User: The target is a PIN domain-containing protein from Desulfonema.

Target sequence: MNNNMENYLLDTNHCIYVINGIDKKTSRKTETEHKVIKKIKTIQSEIFISEVTLGELYFGAANSNRKEYNLKRIELFKQIIMPVTIDEDIWRLFGETKAMLRKRGKSIADMDLLIACTSRIFGFILVTNDKDFDVLPDDFLKENWAE

Starting antibody Fv, heavy (HC) and light (LC) chains each numbered sequentially: VH: DVQLQESGPSLVKPSQTLSLTCSVTGDSVTSGYWSWIRKFPGNRLEYMGFVTKEGKPYYNPSLKSRISITRDTSKNQYYLDLNSVTTEDTATYYCANRSGSYWGQGTLVTVSA VL: DIVLTQSPATLSVTPGNSVSLSCRASQSIYKFLHWYQQKSHESPRLLIKYSSTLVSGIPSRFSGSGSGTDFTLSINSVETEDFGMYFCQQSRSLTYTFGGGTKLEIK

Predicted complex (target, then binder):
């Protein structure tokens, strides 16, 4: 494991792009799935997700017509990424950031804020194409692998 | 693997612009976050700023009116320009990635008449 | 700016003994604290990131701890190659700052 490079934390949408694209033939991947998977193959550092994202993925599987298939896909995906737990520092940063956003008349969904705070506390770069994250301070570094 | 190498003049006159180059090998300058740090006589380190993969710079506010960090993707290099230097800008200048895991060897720049 | 105060300024130690170096932040920086070693005529070397994460390739005798304002770098059984300067650096603010350093020298 090489932790000398930038590390990344995927938002839930990027996880879905990877899960859905990894089993498809190249010709069947969407353009977004192709871009994200190509980017993952070039990354030599660790790729992480929040436990919040695991919960969202499990909800998606349970809510689908193909529950057992999608659960199996999630377990395979977990072999190539590292889930991180939410600790007290993440919760403290969550409260601080939420209060700051409220004072500025801004908001973001709590689940998304937890994901962002997880990336911030561990020094990961958040990978997202969701503009809702643009309300966050500049010290939440972000990249978009879908474009 | 990733290697960084500073280059530029070792002597600059007061009021001129200090210009340094960092050459990056083993990674693309567009695939990383790249910074400049300097060490003054007396062992004080100062983080000058960094540039993102998109080319957005972040500068130390104490230098904001004088500093520019730019890139040339075709040469796989990034640059430091520090305007209106004084003798207080005499330091060893380092290029490094943002997280500080890869550093150049450093280059001493002396500012004197 | 977030001020980092390192103590002691100089620490003398006999090889084989263990030491702890202190870094104190002027305000809470959560775990956004990193430790560097710099030997004479060398570039800084990152040892610990985010308070306690050992960087790949760094000997396991180095460890870090702390959160909030008080941080410690520990070296278990100091070796002769460990002598030099040690700096802490914070990344809580985009205006990253360094501590003034601790010189680790042979007793």
């Amino acid at each position: 494991m090489n932790n000398n490079m930038e590390n990344y934390l995927l938002d839930t949408n990027h996880c879905i792009y990877v899960i859905n694209g990894i089993d498809k033939k190249t010709s069947r991947k969407t353009e977004t799935e192709h871009k994200v998977i190509k980017k993952i193959k070039t990354i030599q550092s660790e790729i992480f997700i929040s436990e919040v994202t695991l919960g969202e993925l499990y909800f998606g599987a349970a809510n689908s017509n193909r529950k057992e298939y999608n659960l199996k896909r999630i377990e395979l995906f977990k072999q190539i990424i590292m889930p991180v737990t939410i600790d007290e520092d993440i919760w403290r940063l969550f409260g601080e950031t939420k209060a700051m956003l409220r004072k500025r008349g801004k908001s973001i969904a709590d689940m998304d804020l937890l994901i962002a705070c997880t990336s911030r506390i561990f020094g990961f770069i958040l990978v997202t194409n969701d503009k809702d994250f643009d309300v966050l301070p500049d010290d939440f570094l972000k990249e978009n692998w879908a474009e | 693997d990733v290697q960084l190498q500073e280059s530029g003049p070792s002597l600059v006159k007061p009021s001129q612009t200090l210009s340094l180059t960092c050459s990056v090998t083993g990674d693309s300058v567009t695939s990383g976050y790249w910074s400049w740090i300097r060490k003054f006589p007396g062992n004080r380190l100062e983080y000058m700023g960094f540039v993102t993969k998109e080319g957005k710079p972040y500068y130390n506010p104490s230098l904001k009116s004088r500093i520019s960090i730019t890139r040339d993707t075709s040469k796989n290099q990034y640059y430091l320009d520090l305007n209106s230097v004084t003798t207080e800008d005499t330091a060893t200048y380092y290029c490094a990635n943002r997280s500080g895991s890869y550093w150049g060897q450093g280059t001493l720049v002396t500012v004197s008449a | 700016d977030i001020v980092l105060t390192q103590s002691p300024a100089t620490l003398s130690v006999t090889p084989g003994n263990s030491v702890s170096l202190s870094c104190r932040a002027s305000q809470s920086i959560y775990k956004f604290l990193h430790w560097y070693q710099q030997k004479s005529h060398e570039s800084p070397r990152l040892l610990i990131k985010y308070s306690s994460t050992l960087v790949s390739g760094i000997p396991s005798r180095f460890s870090g701890s702390g959160s909030g304002t008080d941080f410690t770098l520990s070296i278990n059984s100091v070796e002769t190659e460990d002598f030099g300067m040690y700096f802490c650096q914070q990344s809580r603010s985009l205006t990253y700052t360094f501590g003034g350093g601790t010189k680790l020298e042979i007793k």

Advisor: Every structure and binding effect described here comes from a prediction model, not from an experiment.

User: What happens with HC Asp27 to Asn and HC Ser31 to Asn?

Advisor: The pair is predicted to improve binding. Neither CDR-H1 position had a steady target contact, and both asparagines now graze target Met5. HC Trp34 also settles against Met5, while HC Tyr102 leaves target Asn4 and HC Glu54 comes near the like charge of target Glu143. A better fit around the methionine may explain the gain, though neither mutation can be credited alone. This variant becomes the template.

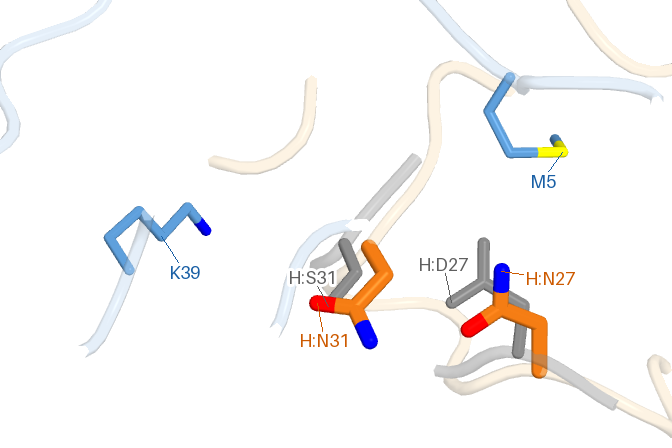
HC Asp27 to Asn and HC Ser31 to Asn with target Met5 and Lys39, showing old side chains in gray, new ones in orange and target residues in blue. Here and below, any dashes link polar atoms that lie close in one sampled model; the text counts only contacts that most of the models share.

User: What about HC Tyr33 to Asn with LC Ser56 to Tyr?

Advisor: The calculation strongly disfavors this variant. HC Tyr33 lies against target Glu6, Ile125 and Leu141 and hydrogen-bonds to Glu143, whereas asparagine keeps only a hydrogen bond to Glu6. LC position 56, previously just brushing the target's N-terminus, gains a backbone hydrogen bond to target Asn3. Losing the ring's broad contact is the likelier cost.

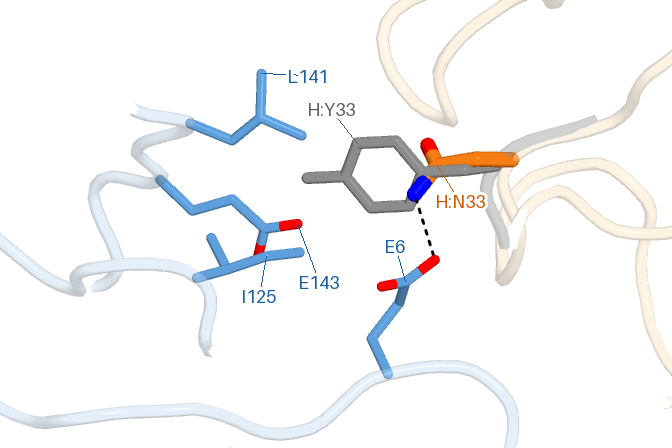
HC Tyr33 to Asn with target Glu6, Ile125, Leu141 and Glu143.

User: And HC Lys53 to Ser with HC Glu54 to Gln?

Advisor: This variant is superior by the score. In CDR-H2, the lysine formed a salt bridge with target Glu143 and a hydrogen bond to Tyr8, but sat near the positive Lys39. The glutamate sat near the negative Glu143. Now HC Ser53 hydrogen-bonds to Glu143, and HC Gln54 rests against it while bonding to the backbone of target Asn144. HC Phe50 and HC Tyr58 also close on target Leu141.

Relief of charge repulsion and the added packing may together outweigh the lost salt bridge. Both mutations join the template.

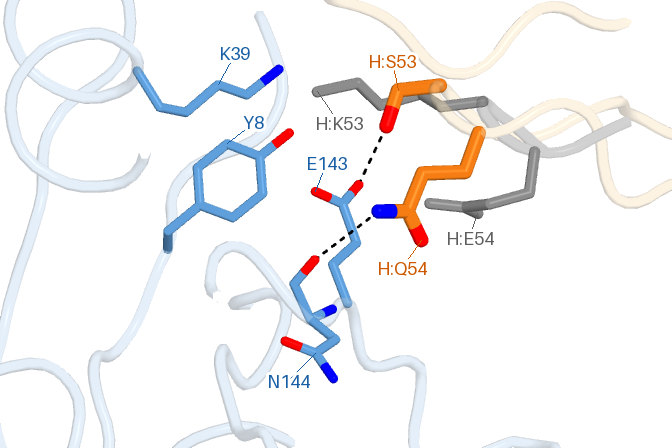
HC Lys53 to Ser and HC Glu54 to Gln with target Tyr8, Lys39, Glu143 and Asn144.

User: How does HC Ser101 to Thr fare with LC Ser93 to Arg?

Advisor: Predicted binding is essentially unchanged. HC Ser101 in CDR-H3 sits against target Asn4, while threonine only skims Asn3 and Asn4. The LC arginine remains marginal, near target Arg120 and Asp139, and forms no salt bridge. The template stays as it is.

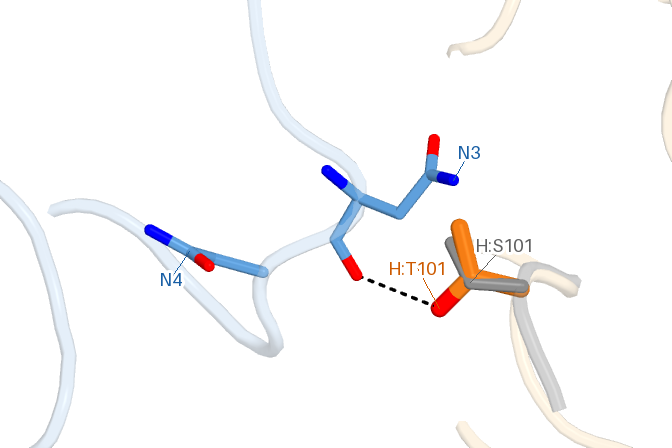
HC Ser101 to Thr with target Asn3 and Asn4.

User: What do HC Tyr102 to Thr and LC Tyr30 to Asp do?

Advisor: Together they are computed to be unfavorable. LC Tyr30 in CDR-L1 covers target Arg92, Leu93 and Glu96 on a helix, hydrogen-bonding to Glu96 and the Arg92 backbone. Aspartate loses all this and puts a negative charge beside Glu96. HC Thr102 gains a hydrogen bond to target Asn4 but gives up the tyrosine's contact with Met5, which HC Trp34 also leaves. Either lost ring could contribute.

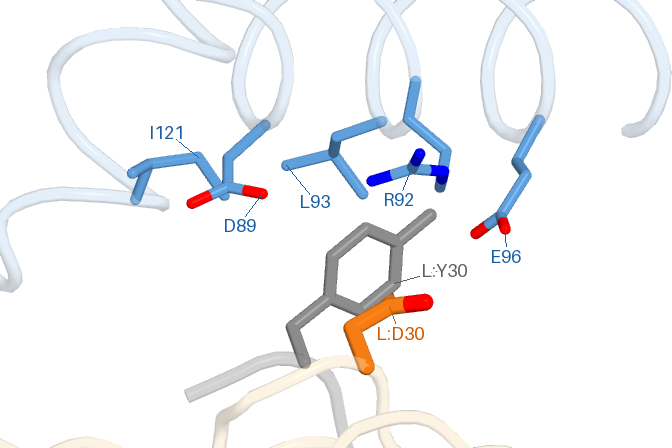
LC Tyr30 to Asp with target Asp89, Arg92, Leu93, Glu96 and Ile121.

User: What about HC Asn27 to Tyr and HC Gly32 to Pro?

Advisor: The variant is inferior by the score. Both positions go from glancing contact to packing, the tyrosine on target Met5 and Gln44 and the proline on Met5. However, HC Trp34 loses Met5. Proline may constrain CDR-H1 where glycine lets it adapt, but the added contacts alone do not explain the decline.

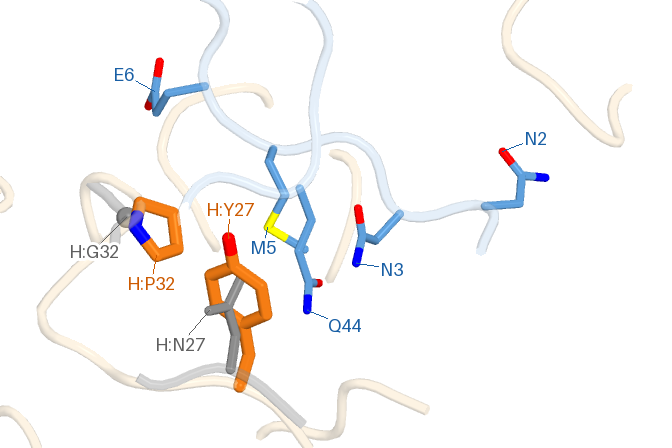
HC Asn27 to Tyr and HC Gly32 to Pro with target Asn2, Asn3, Met5, Glu6 and Gln44.

User: And HC Gln54 to Leu with HC Ser99 to Leu?

Advisor: The calculation finds little difference. HC Leu54 still leans on target Glu143 but loses the hydrogen bond to the Asn144 backbone. HC Leu99 loses the serine's bond to the target Asn4 backbone and finds no steady partner. These bonds seem dispensable, or are offset by new contacts, such as one from the HC Thr30 backbone to target Lys39. Neither leucine is kept.

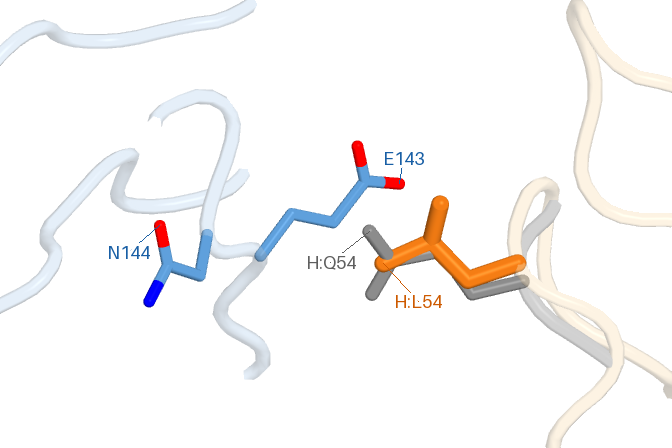
HC Gln54 to Leu with target Glu143 and Asn144.

User: What happens with HC Ser99 to Asn and LC Leu94 to Asn?

Advisor: This pair is computed to be about neutral. HC Asn99 preserves the hydrogen bond to the target Asn4 backbone. In CDR-L3, the leucine's packing against target Asp138 and Asp139 fades to a light touch. Those acidic residues offer little greasy surface, so the leucine may have been contributing little. The template is unchanged.

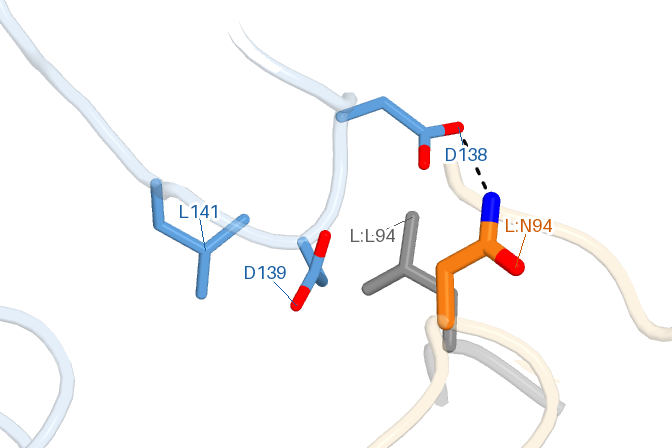
LC Leu94 to Asn with target Asp138, Asp139 and Leu141.

User: How about HC Arg98 to Tyr with LC Arg92 to Tyr?

Advisor: By the score, the variant is roughly level with the template. HC Arg98 loses its salt bridge to target Glu6, but the tyrosine packs against Glu6 and Leu141 and bonds to Glu6 through its backbone. LC Arg92 loses salt bridges to target Glu96 and Asp139, along with its closeness to the positive Arg120, while the backbone bond to Arg120 survives. New packing and reduced repulsion plausibly balance the losses. The template retains both arginines.

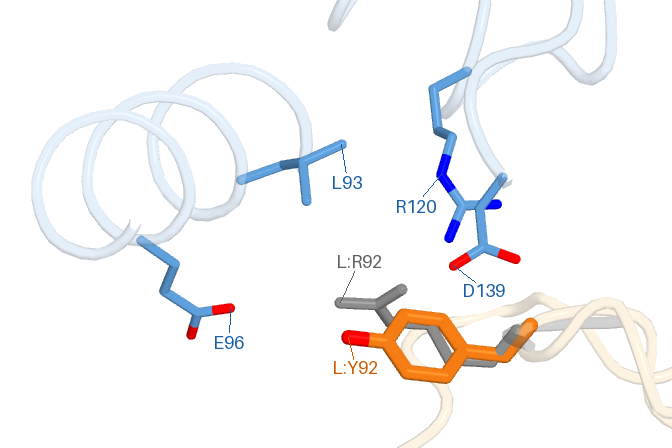
LC Arg92 to Tyr with target Leu93, Glu96, Arg120 and Asp139.

User: What about HC Tyr33 to Leu and LC Ser91 to Lys?

Advisor: They are predicted to impair binding severely. Leucine only grazes target Glu6, Ile125, Leu141 and Glu143, all of which the tyrosine lies against, and it cannot hydrogen-bond to Glu143. LC Lys91 keeps the serine's backbone bond to target Arg120. The visible losses are at HC position 33, suggesting that hydrophobicity alone cannot replace the ring's reach and hydroxyl.

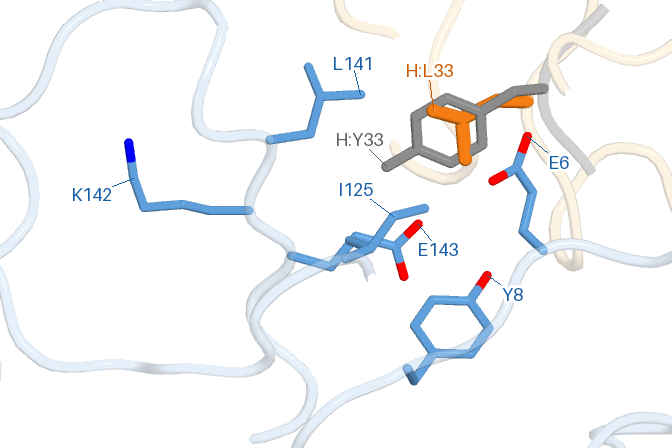
HC Tyr33 to Leu with target Glu6, Tyr8, Ile125, Leu141, Lys142 and Glu143.

User: And HC Gly26 to Trp with LC Phe32 to Tyr?

Advisor: This combination is disfavored by the calculation. LC Tyr32 retains the phenylalanine's packing on target Arg120 and Ile121 and adds hydrogen bonds to both backbones. The glycine only brushed target Gln44, and the tryptophan has no steady partner. The contacts do not account for the result, although replacing glycine could strain the loop.

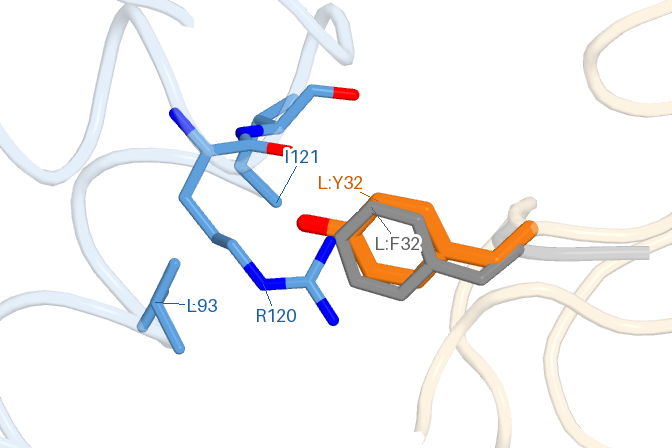
LC Phe32 to Tyr with target Leu93, Arg120 and Ile121.

User: What do LC Tyr30 to Pro and LC Tyr50 to Val give?

Advisor: The variant is far inferior by the score. Proline barely reaches target Glu96, losing the tyrosine's hydrogen bonds and its cover of Arg92 and Leu93. In CDR-L2, valine gives up packing on target Gly123 and just skims Ile121. LC Lys31 gains contact with target Asp89, but that is apparently little compensation for two aromatic rings.

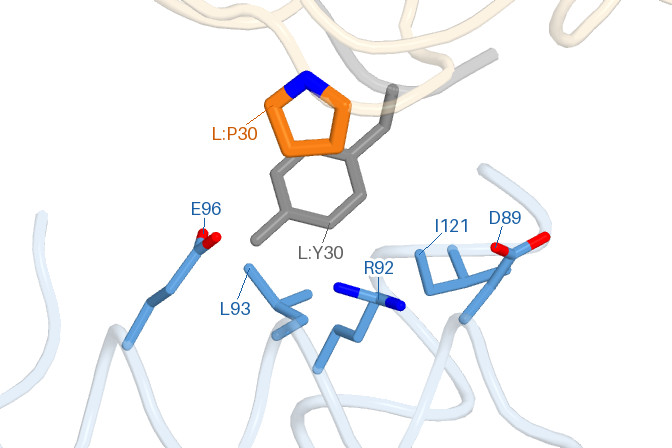
LC Tyr30 to Pro with target Asp89, Arg92, Leu93, Glu96 and Ile121.

User: How do HC Gln54 to Glu and LC Phe32 to Gln fare?

Advisor: No appreciable change in binding is predicted. The restored glutamate brings back a like charge near target Glu143, yet keeps the packing and the Asn144 backbone bond. This hints that removing that charge was not the main source of the earlier CDR-H2 gain. LC Gln32 trades packing on target Arg120 and Ile121 for a hydrogen bond to the Ile121 backbone. Neither mutation is carried forward.

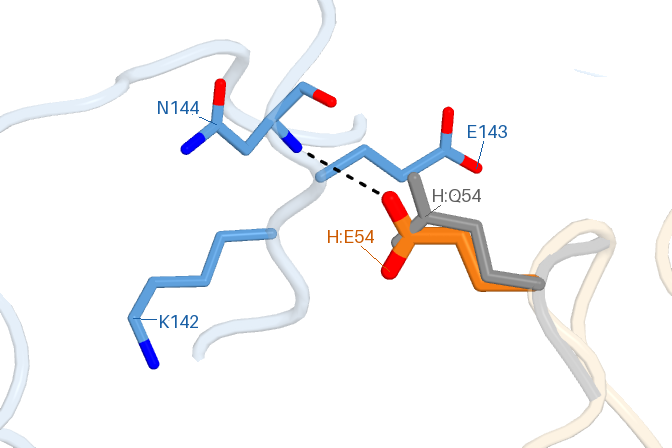
HC Gln54 to Glu with target Lys142, Glu143 and Asn144.

User: What about HC Tyr33 to Arg with LC Tyr30 to Gln?

Advisor: These are computed to be highly unfavorable, and the antibody adopts a different pose. HC Arg33 forms a salt bridge with target Glu6 and bonds to the Gly123 backbone, abandoning Ile125, Leu141 and Glu143. LC Gln30 leaves target Arg92, Leu93 and Glu96 for Thr85. The shift suggests that the two tyrosines help hold the original orientation.

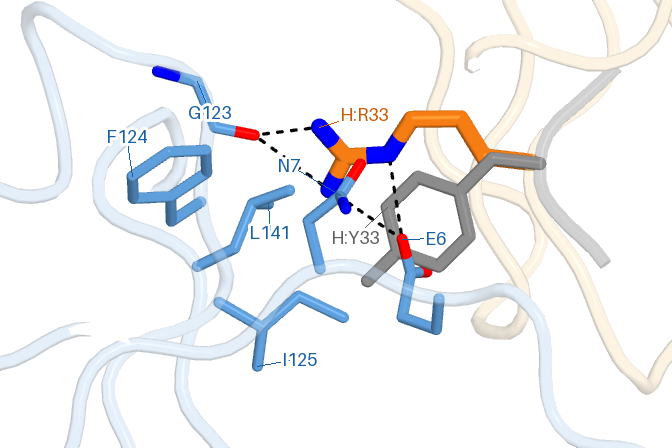
HC Tyr33 to Arg, with the old binder laid onto the new pose, beside target Glu6, Asn7, Gly123, Phe124, Ile125 and Leu141.

User: And HC Ser53 to His with HC Tyr102 to Asn?

Advisor: The pair is predicted to impair binding. Histidine keeps the hydrogen bond to target Glu143 and adds packing, but neighboring HC Gln54 loses its own packing there, perhaps through crowding. HC Asn102 barely meets target Met5, on which the tyrosine rested. Either change could be responsible.

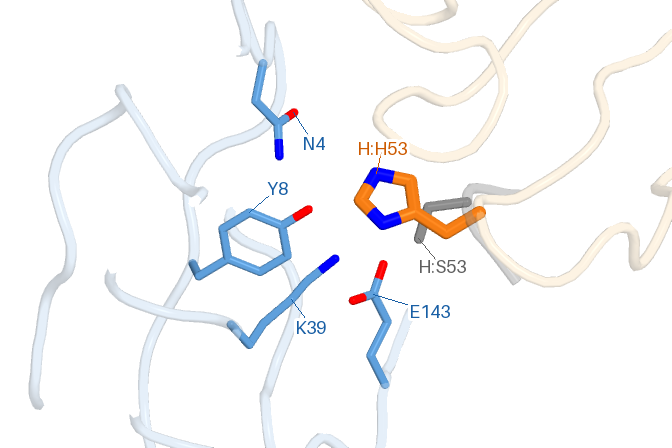
HC Ser53 to His with target Asn4, Tyr8, Lys39 and Glu143.

User: What happens with HC Gly32 to Arg and HC Tyr58 to Met?

Advisor: The calculation disfavors them. Where glycine hardly met target Met5, arginine lies against it and bonds to the Asn4 backbone, but HC Trp34 and HC Tyr102 both lose Met5. HC Met58 only brushes target Asp138 and Leu141, giving up the tyrosine's packing on Leu141. As with proline, a larger residue at HC position 32 may cost better contacts than it adds.

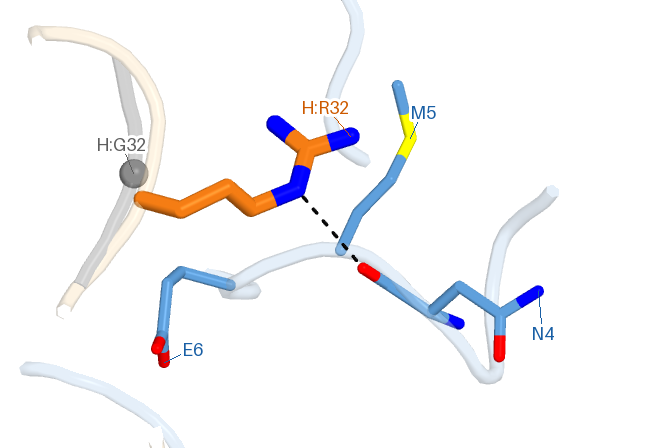
HC Gly32 to Arg with target Asn4, Met5 and Glu6.

User: How about HC Ser53 to Ala and LC Leu94 to Trp?

Advisor: This variant comes out inferior by the score. Without a hydroxyl, alanine cannot hydrogen-bond to target Glu143. HC Gln54 takes over that role but releases the target Asn144 backbone. LC Trp94 replaces packing on target Asp138 and Asp139 with a backbone bond to Asp139. The lost hydroxyl or the bulky ring could each explain the decline.

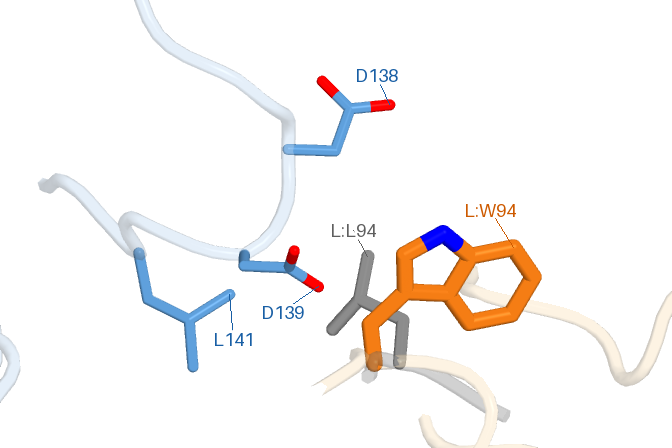
LC Leu94 to Trp with target Asp138, Asp139 and Leu141.

User: Which design is best overall, and what does this target want?

Advisor: The best is the template carrying HC Asp27 to Asn, HC Ser31 to Asn, HC Lys53 to Ser and HC Glu54 to Gln. It is far superior to the start by the score, with a confidently predicted interface.

Final sequence: VH: DVQLQESGPSLVKPSQTLSLTCSVTGNSVTNGYWSWIRKFPGNRLEYMGFVTSQGKPYYNPSLKSRISITRDTSKNQYYLDLNSVTTEDTATYYCANRSGSYWGQGTLVTVSA VL: DIVLTQSPATLSVTPGNSVSLSCRASQSIYKFLHWYQQKSHESPRLLIKYSSTLVSGIPSRFSGSGSGTDFTLSINSVETEDFGMYFCQQSRSLTYTFGGGTKLEIK

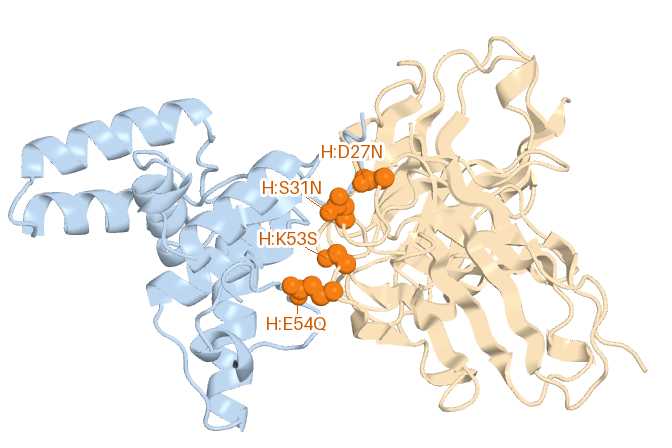
The whole final complex, with the target in pale blue, the binder in pale orange and side chains that differ from the start as orange spheres.

Because mutations came in pairs, individual roles are inferences. The predictions most clearly favor two tyrosines, each combining a broad ring with a hydrogen-bonding hydroxyl. HC Tyr33 spans target Glu6, Ile125, Leu141 and Glu143, and LC Tyr30 covers target Arg92, Leu93 and Glu96.

Around them, the predictions favor aromatic packing by HC Trp34 and HC Tyr102 on target Met5, HC Phe50 and HC Tyr58 on target Leu141, and LC Tyr50 on target Gly123. A small, neutral hydrogen-bond donor at HC position 53 appears to suit target Glu143. HC positions 54, 98 and 99 look more tolerant, as does LC position 92.

They argue against replacing either key tyrosine, enlarging HC Gly26 or HC Gly32, and adding contacts at the expense of the existing aromatic packing.